Researcher: The target is a PPPDE domain-containing protein from Gloeophyllaceae, possibly a single domain of it: MPAVYIAHYGHPLLKGAKHWAILVSSGPKDFIAYQITGSTHTYEVKPPEESRPETSNTYMGMVEVGRIEENQRQAFERIALANPVTRGSVSWNCQNWVIEVLSAAKAAGLGIAAYSLQELQGRLAEATK

The starting design is a 74-residue minibinder: DNAHVFYVDEENAKKLTKELLKEIINDLKEDFGEDVEIYLVSPEKKLIGINPDGSAAAVPEEKKEKVEEFFEEQ

The two are predicted to dock like this:
């Protein structure tokens, strides 16, 4: 069963919200990444892309948030790509997008947990490399 | 907070050089895309924007309020 993770990216000397991506396992160290790009006024959902987070200098760690069936990969992808972005709000960013996608995936019956923002921030802080 | 907006407090600013900032910005752009923004927060809690080459940049008014709110919530 493919595992689903949340990875966070940043730098130890920088404060502020870390960038989050949803990673769905596609091999031992290979993932398909689901995330948004841009800033407050320009957010867009990125096309799904292959990711090896450990090759990134900004990768700070990940936590497992669930496991899906192999035949559920497309259902998860449709949920992620359909989740709208919010533009023009200083209180909404990529982390909120991730929380919303996880909630929608759980509501659709996938083996994915839903979290509050603070709860997932805490788990990622504990998993920071 | 904006997903690709970062802040450097005064203590951590002492550990940064122009060269290190360029390196960090390039690494973040590789992962996040080109809309990465970094702000230095002065002791007076004012922002100094950081261009990709590490030089100072103008700070949009909309960002000033968010920075103060961010530091108060820590």
């Amino acid at each position: 069963m493919p595992a689903v993770y949340i990875a966070h990216y940043g730098h130890p000397l920088l404060k502020g919200a870390k960038h989050w991506a949803i990673l769905v396992s596609s091999g031992p160290k290979d993932f398909i990444a689901y995330q948004i790009t841009g800033s407050t006024h320009t957010y867009e959902v990125k096309p799904p892309e292959e990711s090896r987070p450990e090759t990134s200098n900004t990768y700070m760690g990940m936590v497992e948030v669930g496991r899906i069936e192999e035949n559920q990969r497309q259902a998860f992808e449709r949920i992620a790509l359909a989740n709208p972005v919010t533009r023009g709000s200083v209180s909404w960013n990529c982390q909120n997008w991730v929380i919303e996608v996880l909630s929608a995936a759980k509501a659709a019956g996938l083996g994915i947990a839903a979290y509050s923002l603070q709860e997932l921030q805490g788990r990622l802080a504990e998993a920071t490399k | 907070d904006n997903a690709h907006v970062f802040y450097v407090d005064e203590e951590n600013a002492k550990k940064l050089t122009k060269e290190l900032l360029k390196e960090i910005i390039n690494d973040l752009k590789e992962d996040f895309g080109e809309d990465v923004e970094i702000y230095l927060v002065s002791p007076e809690k004012k922002l100094i924007g950081i261009n990709p080459d590490g030089s100072a940049a103008a700070v949009p008014e909309e960002k000033k309020e968010k920075v103060e709110e961010f530091f108060e919530e820590q």

Where is the site?

Modeller: It spans the target's strand residues Y9 and H19, the loop between them, and loops around S39, T58 and V90. The starting design has no reliable placement. All structures and outcomes here are unverified predictions, computed rather than measured.

Researcher: Do the replacements F6W, L16D, I24L and D31N make this a weaker binder?

Modeller: Yes, it is predicted to be weaker. They alter the first strand, a loop and the second helix, but neither version docks convincingly, so contacts offer no explanation. The start remains the running best.

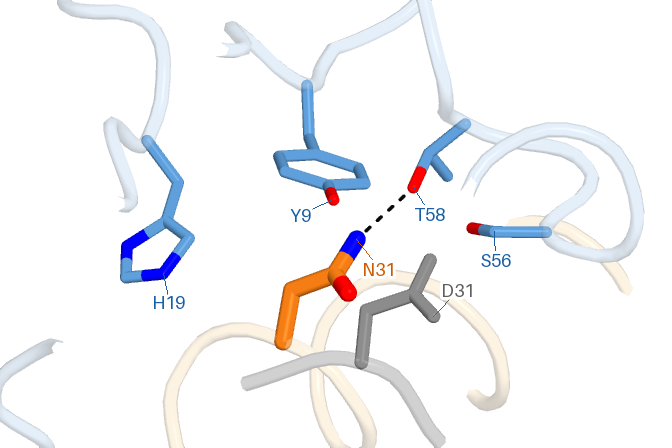
D31N beside target Y9, H19, S56 and T58, with the old side chain gray, the new one orange and target residues blue. Dashes in these pictures mark polar contacts in a single prediction; only those that persist from model to model count as bonds in the text.

Researcher: Does L28Y, in the second helix, damage the interface?

Modeller: No, predicted binding improves greatly. A definite pose appears, with the tyrosine against target G10 and T58. Glycine has no side chain, so a broad ring may cover its exposed backbone better than leucine can. This becomes the running best.

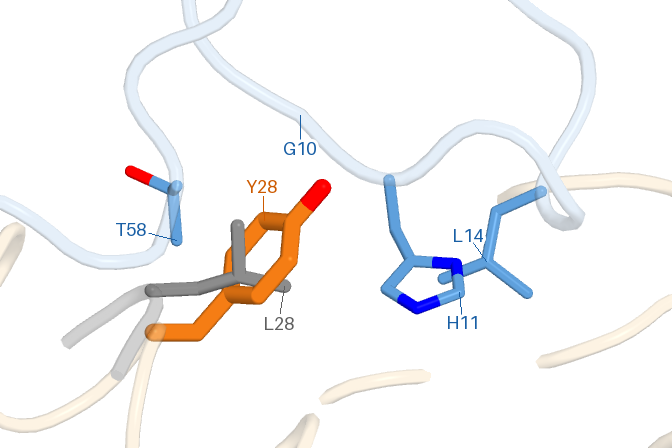
L28Y with target G10, H11, L14 and T58.

Researcher: Your verdict on N2F, F6I, D27E and E73Q: tighter, looser or the same?

Modeller: Much looser in the prediction, with no dependable pose. Previously, binder N2 grazed target G38 and S39, F6 lay against L14 and K15, D27 hydrogen-bonded to N57, and E73 rested on V90. The loss cannot be assigned to any one replacement.

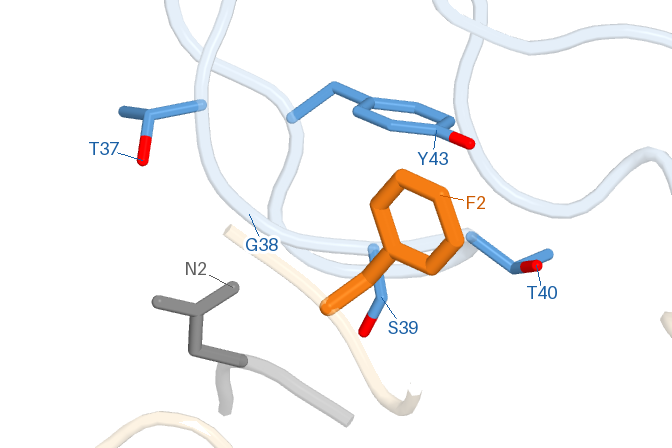
N2F laid onto the earlier pose, near target G38, S39 and T40.

Researcher: How does L40K, in the second strand, affect the bound state?

Modeller: The modelled complex is destabilised. The leucine brushed target L14, whereas lysine makes no lasting contact. The pose shifts, binder D1 trades hydrogen bonds with target S39 and T42 for one with N93, and F6 leaves target K15. A charge may fit poorly near this hydrophobic patch.

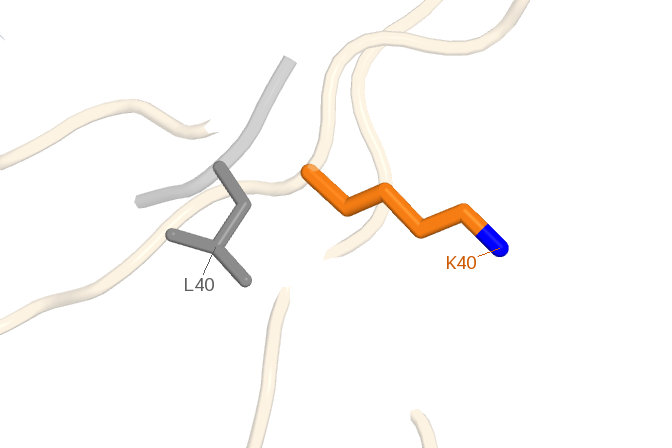
L40K, with the old binder laid onto the new pose and no target residue close enough to draw.

Researcher: Is the binder weaker with D1N, Y7F, D31L and L40I?

Modeller: No, it is predicted to be about equivalent, so the running best stands. In the second helix, binder 31 swaps hydrogen bonds with target S56 and T58 for packing against Y9, H19 and T58, while F32 loses its hold on Y9 and T58. The new packing may offset the losses. Binder 7 keeps its backbone bond to target K15, 40 still skims L14, and 1 retains only its backbone bond to S39.

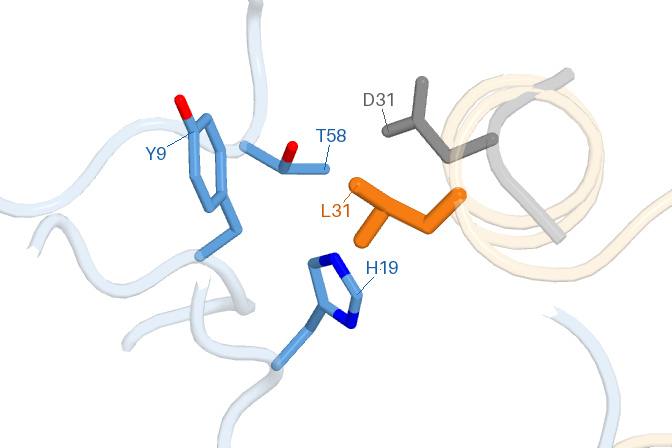
D31L near target Y9, H19 and T58, with the old binder laid onto the new pose.

Researcher: Does K66P, in the third helix, harm the interface?

Modeller: Yes, binding is expected to suffer. The lysine hydrogen-bonded to target T40, and proline makes no steady contact. Proline also lacks the backbone NH used in helical hydrogen bonding, so either effect could contribute.

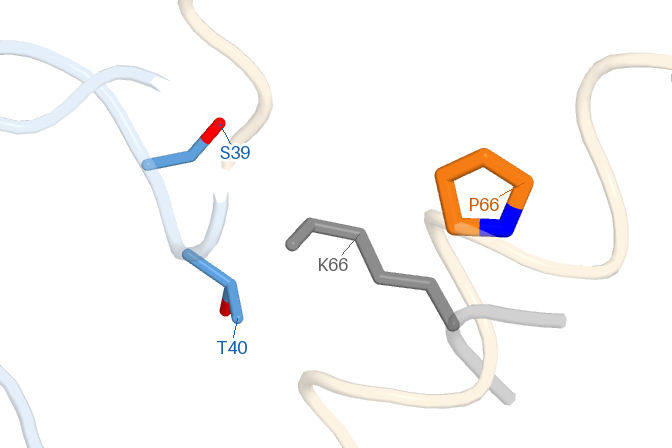
K66P beside target S39 and T40.

Researcher: Tighter, looser or unchanged with D1G, L16Y, E69R and E73L?

Modeller: Far looser, as modelled. Binder Y16 adds a hydrogen bond to target L13's backbone, but the pose moves. Binder 1 loses its bonds to target S39 and T42, 69 now only grazes V90, and 73 leaves it. The salt bridge from binder D9 to target K15 also goes. A new hydrogen bond need not mean a better interface.

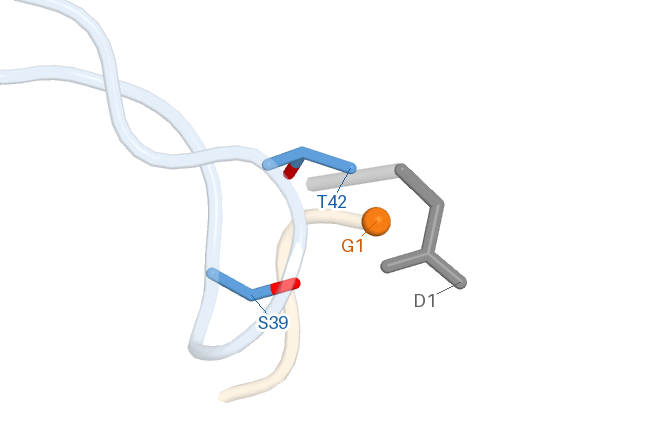
D1G with target S39 and T42.

Researcher: What do N2L, I24V, Y28L and L40V do to the bound state?

Modeller: They are predicted to destabilise it severely, leaving no trustworthy pose. Binder 28 reverts to leucine, removing the ring from target G10 and T58, and I24, which lay against H11, is shortened. The reversion is the natural suspect given the earlier gain, though it is not isolated here.

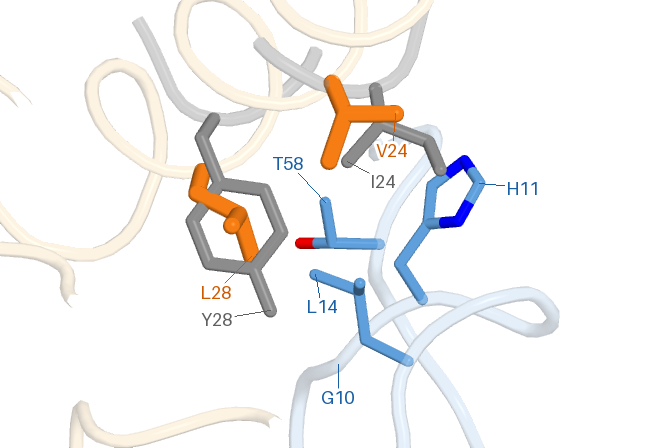
Y28L and I24V with target G10, H11, L14 and T58.

Researcher: Does F6K, in the first strand, weaken the binder?

Modeller: Yes, predicted binding is weaker. Phenylalanine lay against target L14 and K15. Lysine keeps L14 and hydrogen-bonds to A17's backbone, but gives up K15, and binder D1 loses its backbone bonds to target S39 and T42. The ring probably covers the hydrocarbon parts of L14 and K15 better.

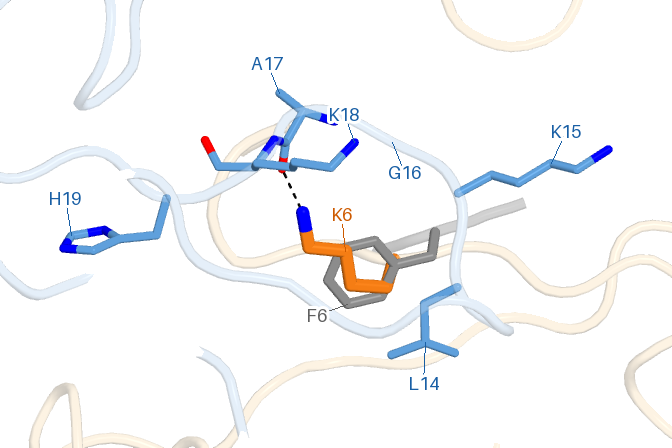
F6K beside target L14, K15 and A17.

Researcher: Is the interface damaged by A3G, Y7I, D31T and E69D?

Modeller: Yes, binding likely suffers greatly. Binder T31 still hydrogen-bonds to target S56 and T58 and touches Y9, but F32 loses Y9 and T58. Binder I7 keeps the backbone bond to target K15 without the packing, while 3 and 69 keep their contacts. Flexible glycine may also loosen the first strand, but the causes cannot be separated.

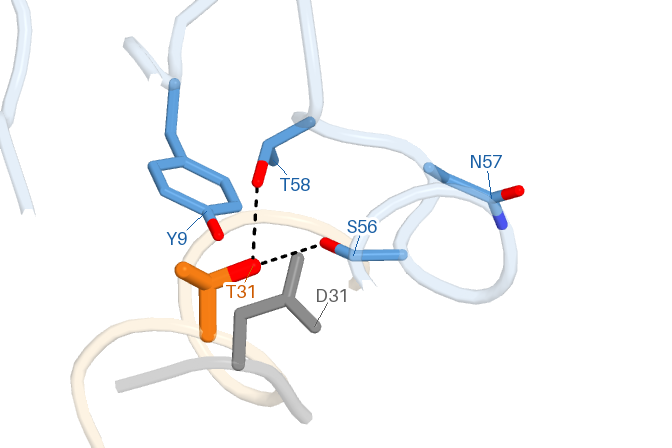
D31T with target Y9, S56, N57 and T58.

Researcher: And your verdict on Y7H, N12Q, L20E and D31E?

Modeller: Much looser by prediction, with no settled placement. Binder N12 and D31 made hydrogen bonds to target L13's backbone and to S56 and T58, respectively, and longer side chains may overshoot. L20E puts a charge near target H11 and L13, while Y7H alters the residue paired with K15. Any could contribute.

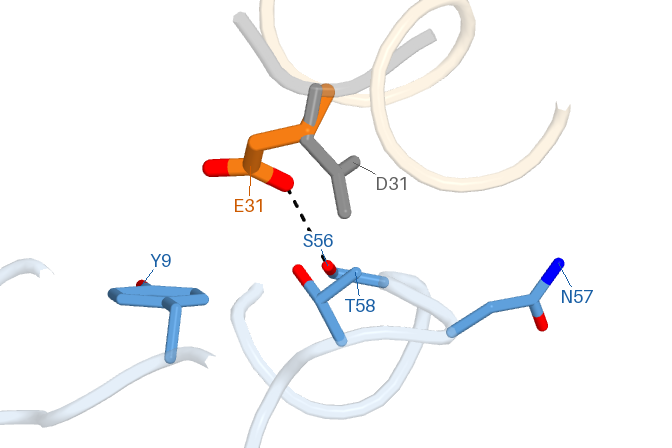
D31E with target Y9, S56, N57 and T58.

Researcher: How does the bound state respond to D1P, N12D, L16H and K66Q?

Modeller: It is strongly destabilised in the model, and the pose becomes uncertain. Binder D1 bonded to target S39 and T42, K66 to T40, and both N12 and L16 lay against L13. Aspartate cannot donate a hydrogen bond as asparagine does, which may matter beside L13's backbone.

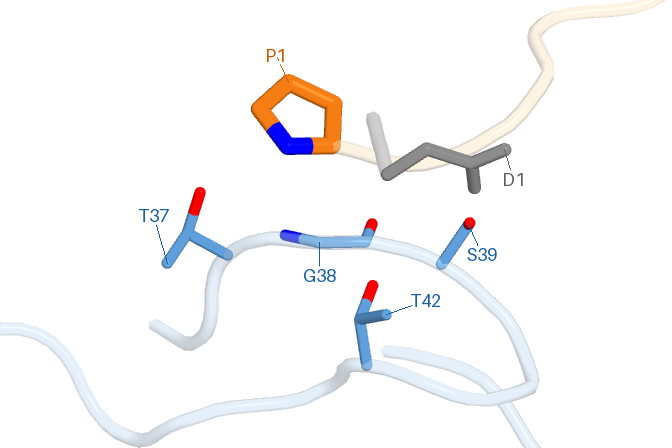
D1P laid onto the earlier pose, near target G38, S39 and T42.

Researcher: Does E73V, in the third helix, give a weaker binder?

Modeller: No, a stronger one is predicted, and it becomes the running best. Glutamate rested on target V90. Valine only skims V90 and S91, while binder E72 moves against V90 and D9 loses its salt bridge to target K15. Removing a charge beside a hydrophobic residue may help, but the contacts do not clearly explain the gain.

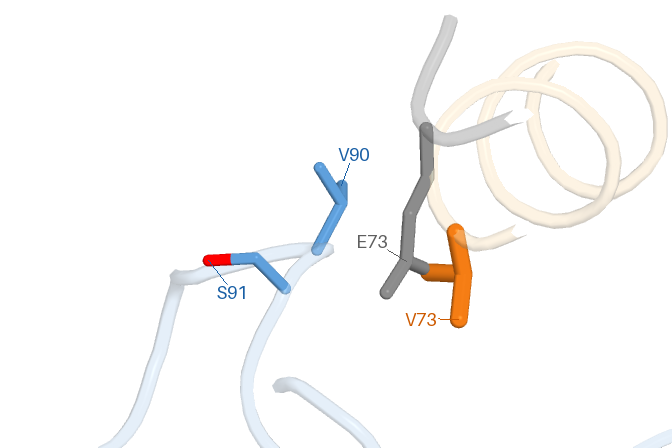
E73V with target V90 and S91.

Researcher: Do A3P, Y7F, E23Q and L47V hurt the interface?

Modeller: No, they likely benefit binding, and all carry into the running best. Binder P3 sits more firmly against target S39, F7 keeps the backbone bond to K15 without the packing, and 23 and 47 make no steady contact before or after. The D9 salt bridge returns, binder L16 reaches target L14, and Y28 hydrogen-bonds to H11's backbone, although D1 and E72 lose contacts. No single replacement can be credited.

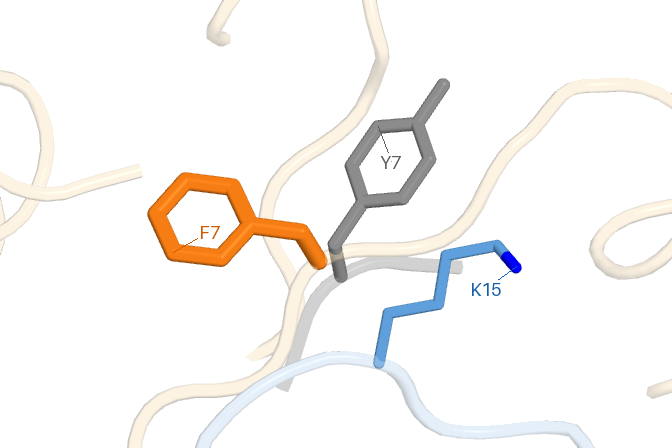
Y7F beside target K15.

Researcher: Tighter, looser or the same with F6N?

Modeller: Far looser, the model predicts. Asparagine keeps target L14 but loses K15, as lysine did. The pose shifts, bringing binder F7 against target K15 but pulling L16 off L14, and F70 and V73 off V90. Both polar replacements suggest that position 6 needs a broad hydrophobic face.

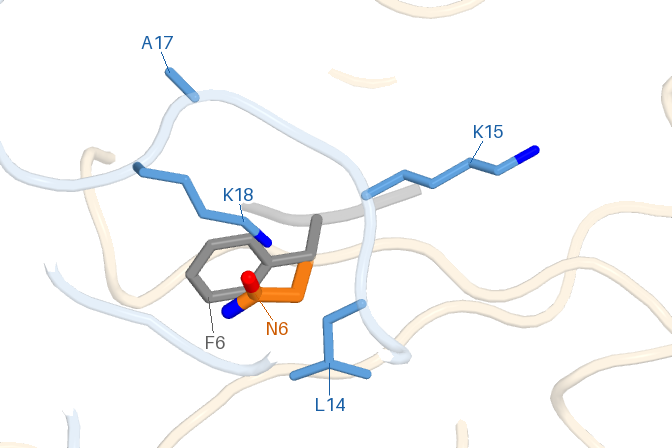
F6N with target L14, K15, A17 and K18.

Researcher: What is the impact of F7W, N12A, D31H and F70V on the bound state?

Modeller: Its predicted stability is essentially unaltered, so the running best stands. Binder W7 adds packing against target K15 and G16. H31 loses S56 but lies against Y9, H19 and T58, still hydrogen-bonding to T58. A12 gives up the bond to target L13's backbone, and V70 still meets V90. Gains and losses may cancel.

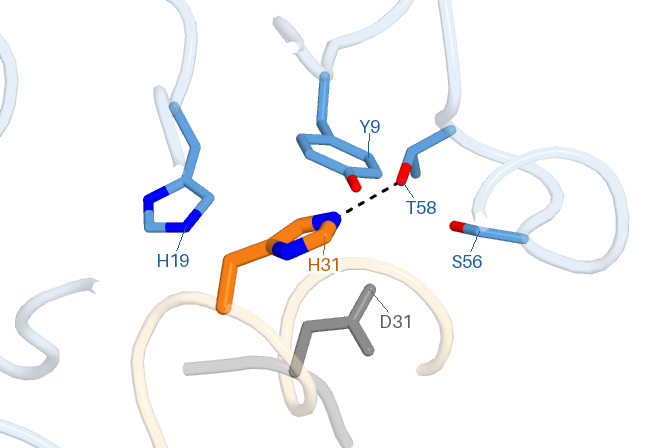
D31H near target Y9, H19, S56 and T58, with the old binder laid onto the new pose.

Researcher: Which design is best overall?

Modeller: The one carrying A3P, Y7F, E23Q, L28Y, L47V and E73V, with a confidently modelled interface and far better predicted binding than the start: DNPHVFFVDEENAKKLTKELLKQIINDYKEDFGEDVEIYLVSPEKKVIGINPDGSAAAVPEEKKEKVEEFFEVQ

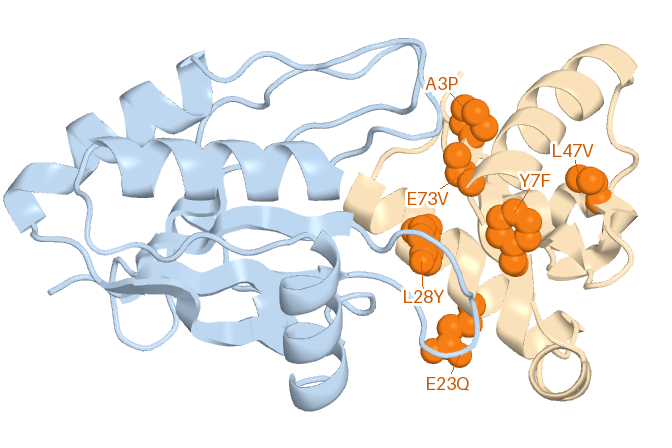
The final complex, target pale blue and binder pale orange, with side chains that differ from the start as orange spheres.

Researcher: What does this target want from a binder?

Modeller: Most clearly, the predictions favor aromatic rings at binder 28, against target G10 and T58, and at binder 6, across L14 and K15. Around those, the best design pairs binder 7's backbone and D9's charge with target K15, surrounds L13 with binder N12, K15 and L16, and sets I24 against H11. Binder D27 and D31 hydrogen-bond to the target's S56–T58 loop, and F32 covers Y9 and H19. Position 31 also accepts leucine or histidine, at least alongside other replacements.

Near target V90, met by binder E69, F70 and V73, the predictions favor valine over glutamate at 73. They argue against lysine or asparagine at 6, lysine at 40, proline at 66 and a return to leucine at 28.